Client: Which surface of the target does this binder cover? The target is a MarR family winged helix-turn-helix transcriptional regulator from Pseudomonadota, and the design is a 69-residue minibinder.

Target sequence: MPDVNVTDKRISSPDPLVELADVTLRVARKLRGYPLQDPQIVPLSQLECLVLLHVERYPGVTPGDLGEELRLRSSNASTALRGLVEKGQLERRADESDGRIARLFLTPQAQHSIKTVRDTWRGLLAQAGLSGSDVLITLRTLTALDTSLAEP

Starting binder: LRAEFHEFLEEQLRDFKRRLRRADVDPSDDSRERLRELADLLVRGFDIYRKSPKMSDAEFQAALDEFFN

Folding the sequences together gives this model.
Amino acid sequence: MPDVNVTDKRISSPDPLVELADVTLRVARKLRGYPLQDPQIVPLSQLECLVLLHVERYPGVTPGDLGEELRLRSSNASTALRGLVEKGQLERRADESDGRIARLFLTPQAQHSIKTVRDTWRGLLAQAGLSGSDVLITLRTLTALDTSLAEP
Amino acid sequence: LRAEFHEFLEEQLRDFKRRLRRADVDPSDDSRERLRELADLLVRGFDIYRKSPKMSDAEFQAALDEFFN
Repeated sequence: MPDVNVTDKRISSPDPLVELADVTLRVARKLRGYPLQDPQIVPLSQLECLVLLHVERYPGVTPGDLGEELRLRSSNASTALRGLVEKGQLERRADESDGRIARLFLTPQAQHSIKTVRDTWRGLLAQAGLSGSDVLITLRTLTALDTSLAEP
Repeated sequence: LRAEFHEFLEEQLRDFKRRLRRADVDPSDDSRERLRELADLLVRGFDIYRKSPKMSDAEFQAALDEFFN
């Protein structure tokens, strides 16, 4: 009679989806924290970071288009934009053809800060010894999650 | 893996095109440096991808290690 596999002593593994969420949050906390060791980096809320990076990617975007593209309520978009201007991270410029239209640009301070943050992350992640395939698969997975998850 | 790399490169290409279209409204040194970095990344990345059908999986993984290092 075939023997049962008596060497199988595995206990139930933790839920891997819950573990994925937990590990992702712990990594994100560290990635947010390391750039703040530079006192020239202005602390921003998560929403302010989202908005600032969108303007970095789309210089000259209008507040309306920004709100639509990020799927933000207009009050949240207005609050984040005001905070970023007050913190010296964004400036508004009037559109040359229609002065009622405001266009958003990063200040030189914000552009420098973003470069500093990117350099910090590159150095941190390069020291982790990840293979190129691990980086690529992780990026694909996190991007798919970001795309599928609605804003709360 | 090759498909995932291609998708990554296509996303970087979309970002490059977007920044290029907006270059005349944000002509900072940092913005131009970002464009140069993306252009270099795209040249190197698509060269690897173009050659990848003739690589073994181990060769392709080594090329990715160098690319992302």

Consultant: It spans a largely hydrophobic helical patch, from the target's Gly132 to Arg140, and a more polar region around Arg57, Tyr58 and Pro59, with Phe105 nearby. All the structures and binding outcomes here are computer predictions, and none is measured.

Client: With the starting design as the reference, what happens with Arg22Pro and Arg34Gly? The binder's Arg22 lies against the target's Tyr58 and Pro59, hydrogen-bonding to the Pro59 backbone, while Arg34 sits near the target's similarly charged Arg118.

Consultant: This mutant is predicted to impair binding severely, and it has no reliable placement on the target. Both positions are helical, and proline and glycine tend to destabilize helices, so either replacement could be responsible.

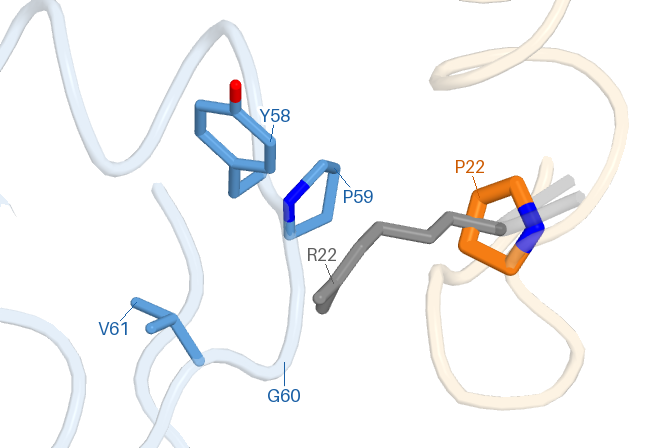
Arg22Pro laid onto the reference pose near Tyr58, Pro59, Gly60 and Val61, with the old side chain gray, the new one orange and target residues blue. Throughout, dashed lines are the polar contacts of just the one model drawn; only those that persist from model to model count as bonds in the text.

Client: What about Glu4Ala with Ile48Leu? Glu4, in the binder's first helix, touches the target's Leu136 and Ile137 and forms a salt bridge with Arg140. Ile48, in the second helix, has no lasting target contact.

Consultant: Predicted binding is essentially unchanged. Ala4 still meets Leu136 and Arg140, and Leu48 stays off the target, which suggests that the salt bridge is dispensable. The reference stays.

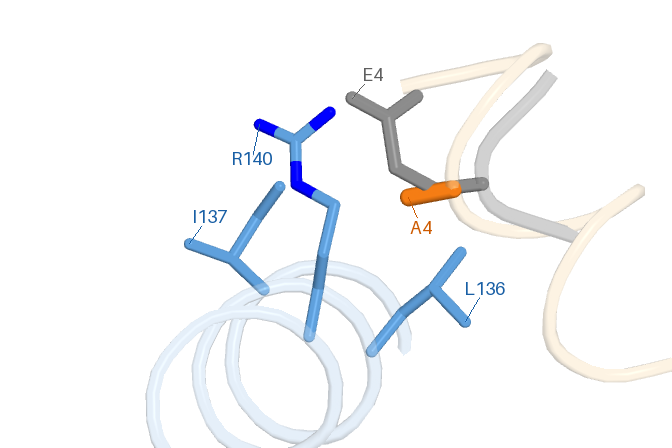
Glu4Ala beside the target's Leu136, Ile137 and Arg140.

Client: Suppose that same glutamate changes through Glu4Leu, along with Asp15Trp and Leu64His? Asp15 pairs with the target's Arg57, and Leu64, in the binder's third helix, rests on the target's Gly132.

Consultant: Together they are predicted to impair binding greatly. No dependable bound structure emerges, so there are no new contacts to interpret. A polar histidine may suit the Gly132 patch poorly, or the bulky tryptophan may not fit, but their effects cannot be separated.

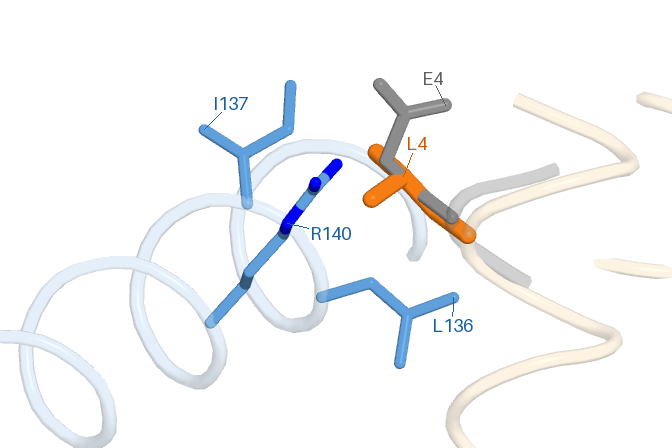
Glu4Leu with the target's Leu136, Ile137 and Arg140.

Client: How do Glu4Asp, Phe5Tyr and Asp30Gln fare? Glu4 has its bridge to Arg140, Phe5 leans on the target's Leu136, and Asp30, in the second helix, touches the target's Gln111.

Consultant: They leave predicted binding about where it is and are not kept. Asp4 retains the salt bridge, Tyr5 meets Leu136 and Gln30 meets Gln111, so the new side chains seem to do the old jobs.

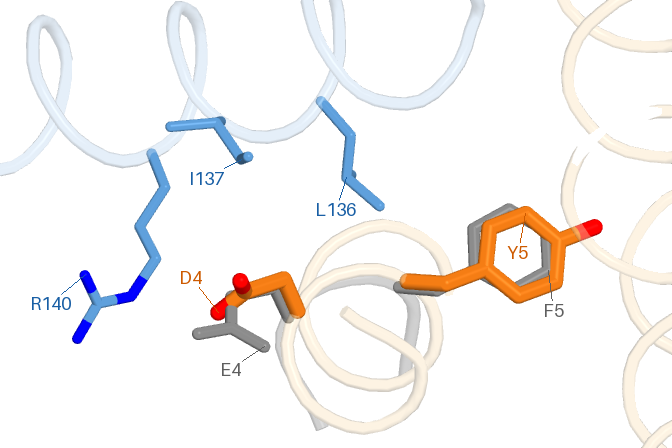
Glu4Asp and Phe5Tyr near the target's Leu136, Ile137 and Arg140.

Client: And Phe5Met, Val25Asp and Asp30Thr? The old residues touch the target's Leu136, Phe105 and Gln111, respectively.

Consultant: Little change in binding is predicted, so the reference stands. Met5 still covers Leu136, suggesting that a ring is not essential there. Asp25 and Thr30 lose hold of the target, but the binder's Glu33 gains a salt bridge to the target's Lys115, which may compensate.

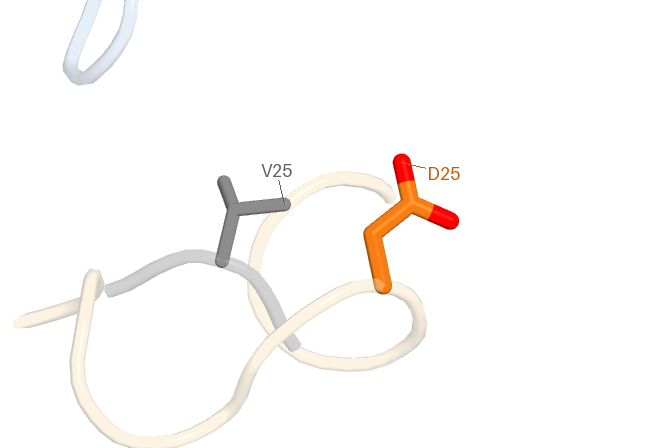
Val25Asp, with the old binder laid onto the new pose and no target residue close enough to draw.

Client: What comes of Asp26Ala and Val43Arg? Asp26 is in a binder loop against the target's Pro59, and Val43, in the second helix, makes no consistent target contact.

Consultant: This pair is predicted to improve binding, and the mutant becomes the reference. Ala26 lies against the target's Phe105, while Arg43 finds no steady partner on the target. Elsewhere, the binder's Arg22 gains a salt bridge to the target's Glu69, and its Gln61 a hydrogen bond to Ser133. The binder may be settling differently, though this mutant alone cannot show which replacement matters.

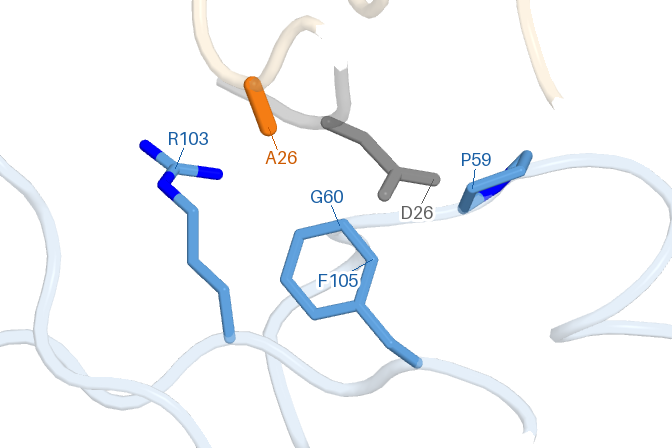
Asp26Ala near the target's Pro59, Gly60, Arg103 and Phe105, with the old binder laid onto the new pose.

Client: Does Gln61Glu matter, given that hydrogen bond from the third helix to the target's Ser133?

Consultant: It makes no appreciable difference to predicted binding and is not adopted. Glu61 keeps the bond, probably because either side chain can accept one from serine.

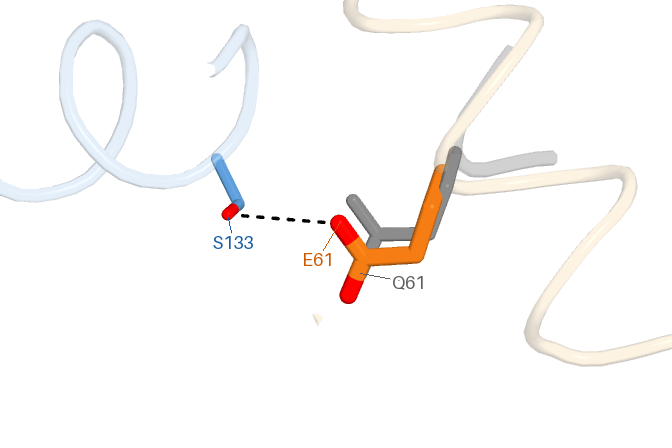
Gln61Glu beside the target's Ser133.

Client: What does Arg22Pro do alone? Arg22 now touches the target's Tyr58 and pairs with Glu69.

Consultant: It is predicted to impair binding. Pro22 has no stable contact with the target, and the binder's Arg18 loses its hydrogen bond to Tyr58. Proline probably both removes a useful side chain and disturbs the first helix, consistent with the earlier mutant that contains it.

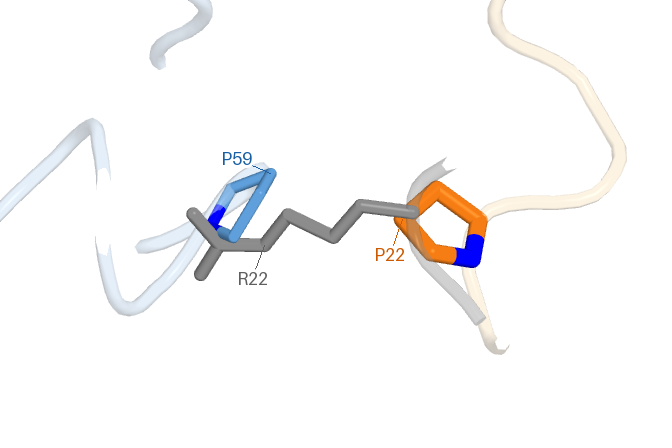
Arg22Pro near the target's Pro59, with the old binder laid onto the new pose.

Client: And Ala26Asp, restoring aspartate where alanine meets the target's Phe105?

Consultant: Predicted binding holds level, and Ala26 stays in the reference. Asp26 reaches both Pro59 and Phe105. Since undoing that replacement costs so little, the earlier gain probably comes from Val43Arg, although no direct contact explains it.

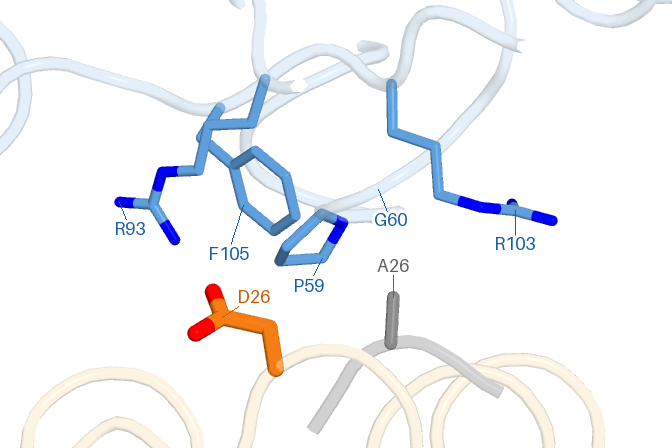
Ala26Asp among the target's Pro59, Gly60, Arg93, Arg103 and Phe105.

Client: How about Glu11Asp, Val25Ser and Leu64Phe? Glu11 only grazes the target's Thr143, Val25 just brushes its Arg103, and Leu64 sits against its Gly132 and Ser133.

Consultant: The combination is predicted to impair binding sharply, leaving no trustworthy bound arrangement. I suspect Leu64Phe, since the other positions are peripheral. Glycine lets a neighbour come close to the backbone, where a rigid ring may not fit as leucine does. That replacement is not isolated, however.

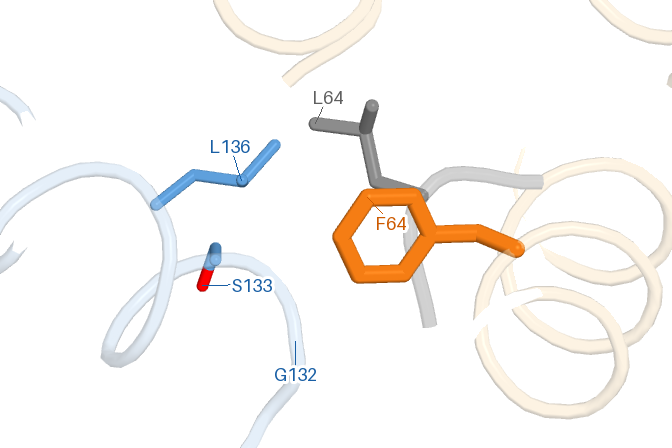
Leu64Phe beside the target's Gly132, Ser133 and Leu136.

Client: What of Glu4Ile? In this reference, Glu4 lies along the target's Leu136, Ile137 and Arg140.

Consultant: Binding is expected to stay much the same, so Glu4 remains. Ile4 contacts Leu136 and Arg140. Taken with alanine and aspartate, this suggests a tolerant position, and makes Glu4Leu an unlikely culprit in the mutant that carries it.

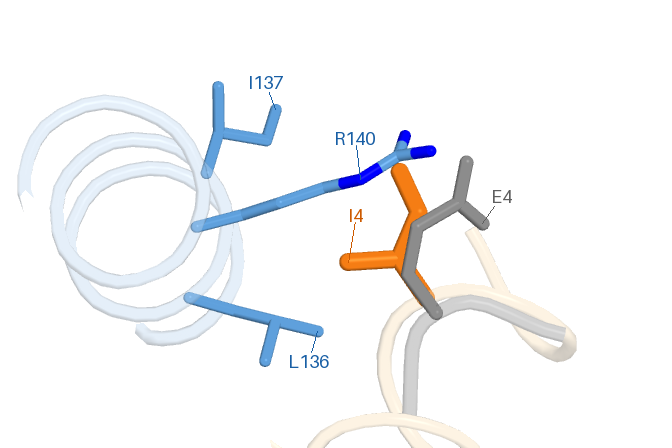
Glu4Ile next to the target's Leu136, Ile137 and Arg140.

Client: And Arg22Tyr, exchanging the arginine that touches the target's Tyr58 and bridges to Glu69?

Consultant: Tyrosine is predicted to improve binding and is carried into the reference. Tyr22 keeps the Tyr58 contact, extends over the target's Gly60 and Val61, and hydrogen-bonds to Glu69. The binder's Arg18 takes over the salt bridge to Glu69, and its Val25 settles against Arg103. The ring probably covers this target loop more fully while the charge pairing survives.

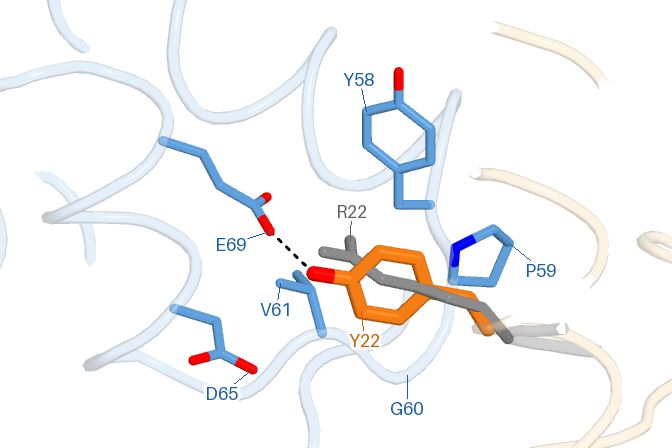
Arg22Tyr with the target's Tyr58, Pro59, Gly60, Val61, Asp65 and Glu69.

Client: What follows from Leu1Ser and Glu11Ser? Leu1, at the binder's tip, touches the target's Ser133, Leu136 and Ile137, whereas Glu11 hardly reaches Thr143.

Consultant: They are predicted to impair binding badly. Ser1 only skims Leu136, Ser11 has no regular contact, and the binder's Glu4 and Leu64 slip off Ile137 and Ser133, respectively. Lost hydrophobic cover at position 1 is the likelier cause, though position 11 may contribute.

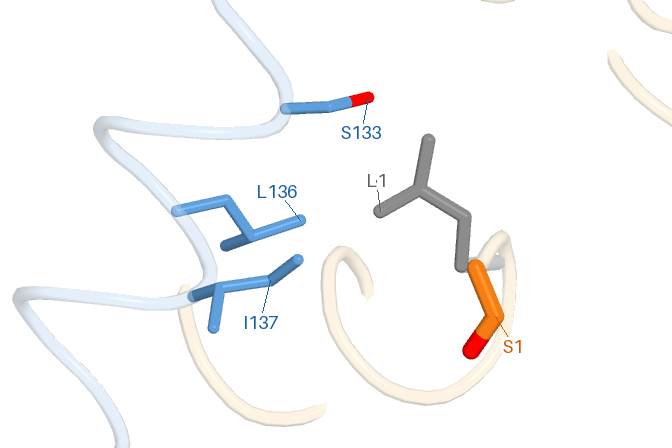
Leu1Ser near the target's Ser133, Leu136 and Ile137.

Client: How does Phe68Leu compare? Phe68, in the third helix, lies across the target's Gly132, Val135 and Leu136.

Consultant: This single replacement is predicted to impair binding heavily. Leu68 reaches only Gly132, and although the binder's Leu64 picks up Leu136, its Leu1 loses that contact. Being hydrophobic is apparently not enough, and the patch seems to need the ring's breadth.

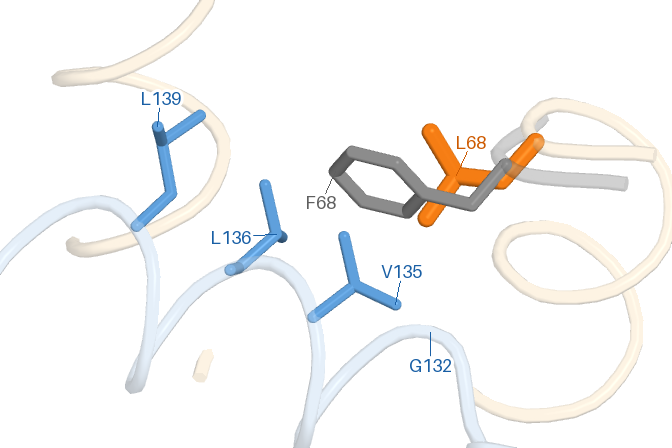
Phe68Leu beside the target's Gly132, Val135, Leu136 and Leu139.

Client: What about Gln12Lys, Ala23Leu and Val25Ile, all in the first helix? Only Val25 has a steady contact, with the target's Arg103.

Consultant: These are predicted to improve binding, and all three enter the reference. Ile25 still rests on Arg103, while Lys12 and Leu23 make no lasting target contact. The contacts do not explain the gain. A steadier helix or a snugger fit is possible, but no single replacement can take the credit.

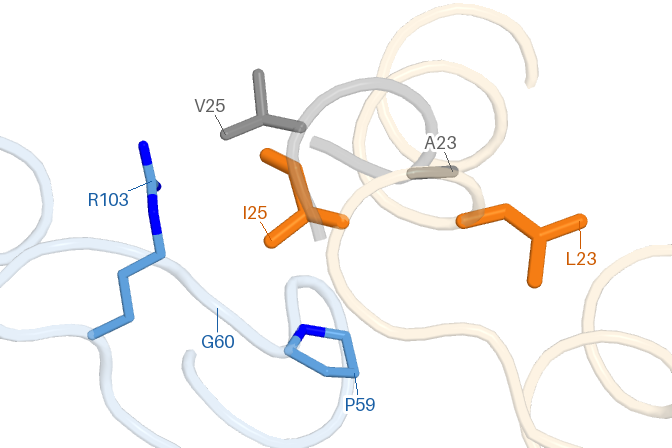
Val25Ile and Ala23Leu with the target's Pro59, Gly60 and Arg103.

Client: And Phe5Glu with Leu64Phe? Phe5 covers the target's Leu136, and Leu64 its Gly132 and Ser133.

Consultant: The prediction is that they impair binding severely, with no credible pose remaining. A charge against Leu136 is plausibly costly, since uncharged tyrosine and methionine appear tolerated there. Leu64Phe also recurs in a mutant that fares poorly, but again it has company.

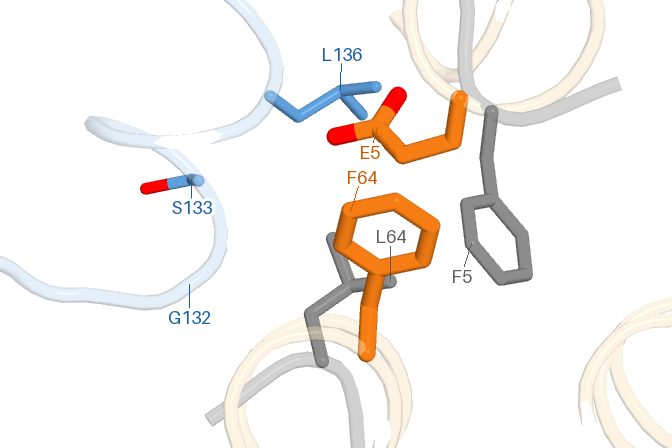
Leu64Phe and Phe5Glu laid onto the reference pose near the target's Gly132, Ser133 and Leu136.

Client: What happens with Phe5Leu, Tyr22Trp and Asp30Glu? Phe5 touches the target's Leu136, Tyr22 covers its Tyr58, Gly60 and Val61, and Asp30 now sits near its similarly charged Glu56.

Consultant: This mutant is predicted to impair binding by a wide margin and is set aside. Leu5 scarcely reaches Leu136, which the binder's Leu1 also loses. Trp22 keeps Tyr58 and Val61 and hydrogen-bonds to the Pro59 backbone, but gives up Gly60, while the binder's Asp15 and Arg19 let go of Tyr58. Glu30 meets the target's Pro59 and Phe105 and pairs with Arg93. These new contacts apparently cannot offset poorer packing around Leu136 or Tyr58.

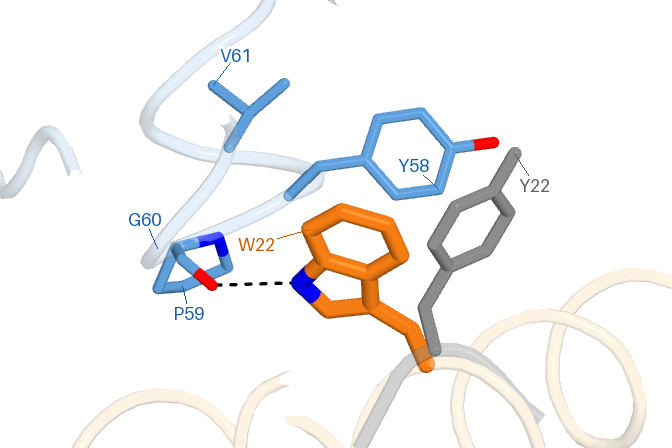
Tyr22Trp near the target's Tyr58, Pro59, Gly60 and Val61, with the old binder laid onto the new pose.

Client: Which design comes out best overall?

Consultant: The one carrying Gln12Lys, Arg22Tyr, Ala23Leu, Val25Ile, Asp26Ala and Val43Arg. Together they are predicted to improve binding greatly over the start, with a confidently modelled interface.

Final binder: LRAEFHEFLEEKLRDFKRRLRYLDIAPSDDSRERLRELADLLRRGFDIYRKSPKMSDAEFQAALDEFFN

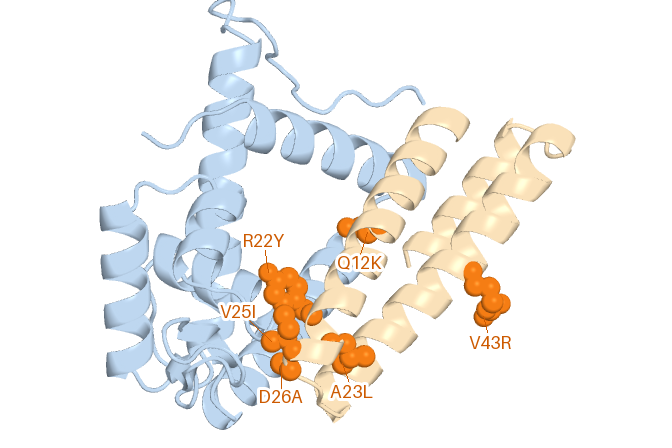
The whole final complex, with the target pale blue, the binder pale orange and side chains that differ from the start as orange spheres.

Client: So what does this target want from a binder?

Consultant: The predictions favor close hydrophobic cover of the target helix from Gly132 to Leu139, supplied by the binder's Leu1, Phe5, Phe8, Leu64 and Phe68. The evidence is clearest for the ring at 68. Combined replacements suggest keeping leucine at 1 and 64 and a large uncharged side chain at 5, while the case for Phe8 rests on contacts alone.

At the target's Tyr58 to Val61 loop, they favor tyrosine at binder position 22, with Arg18 pairing with the target's Glu69. Arg43 and the group of Lys12, Leu23 and Ile25 are also favored, for less clear reasons. Binder positions 4, 26 and 61 allow some variation. Avoid proline at 22 and leucine at 68, and be wary of shrinking, enlarging or adding polarity to the side chains at 1 and 64, or of placing a charge at 5 against the target's Leu136.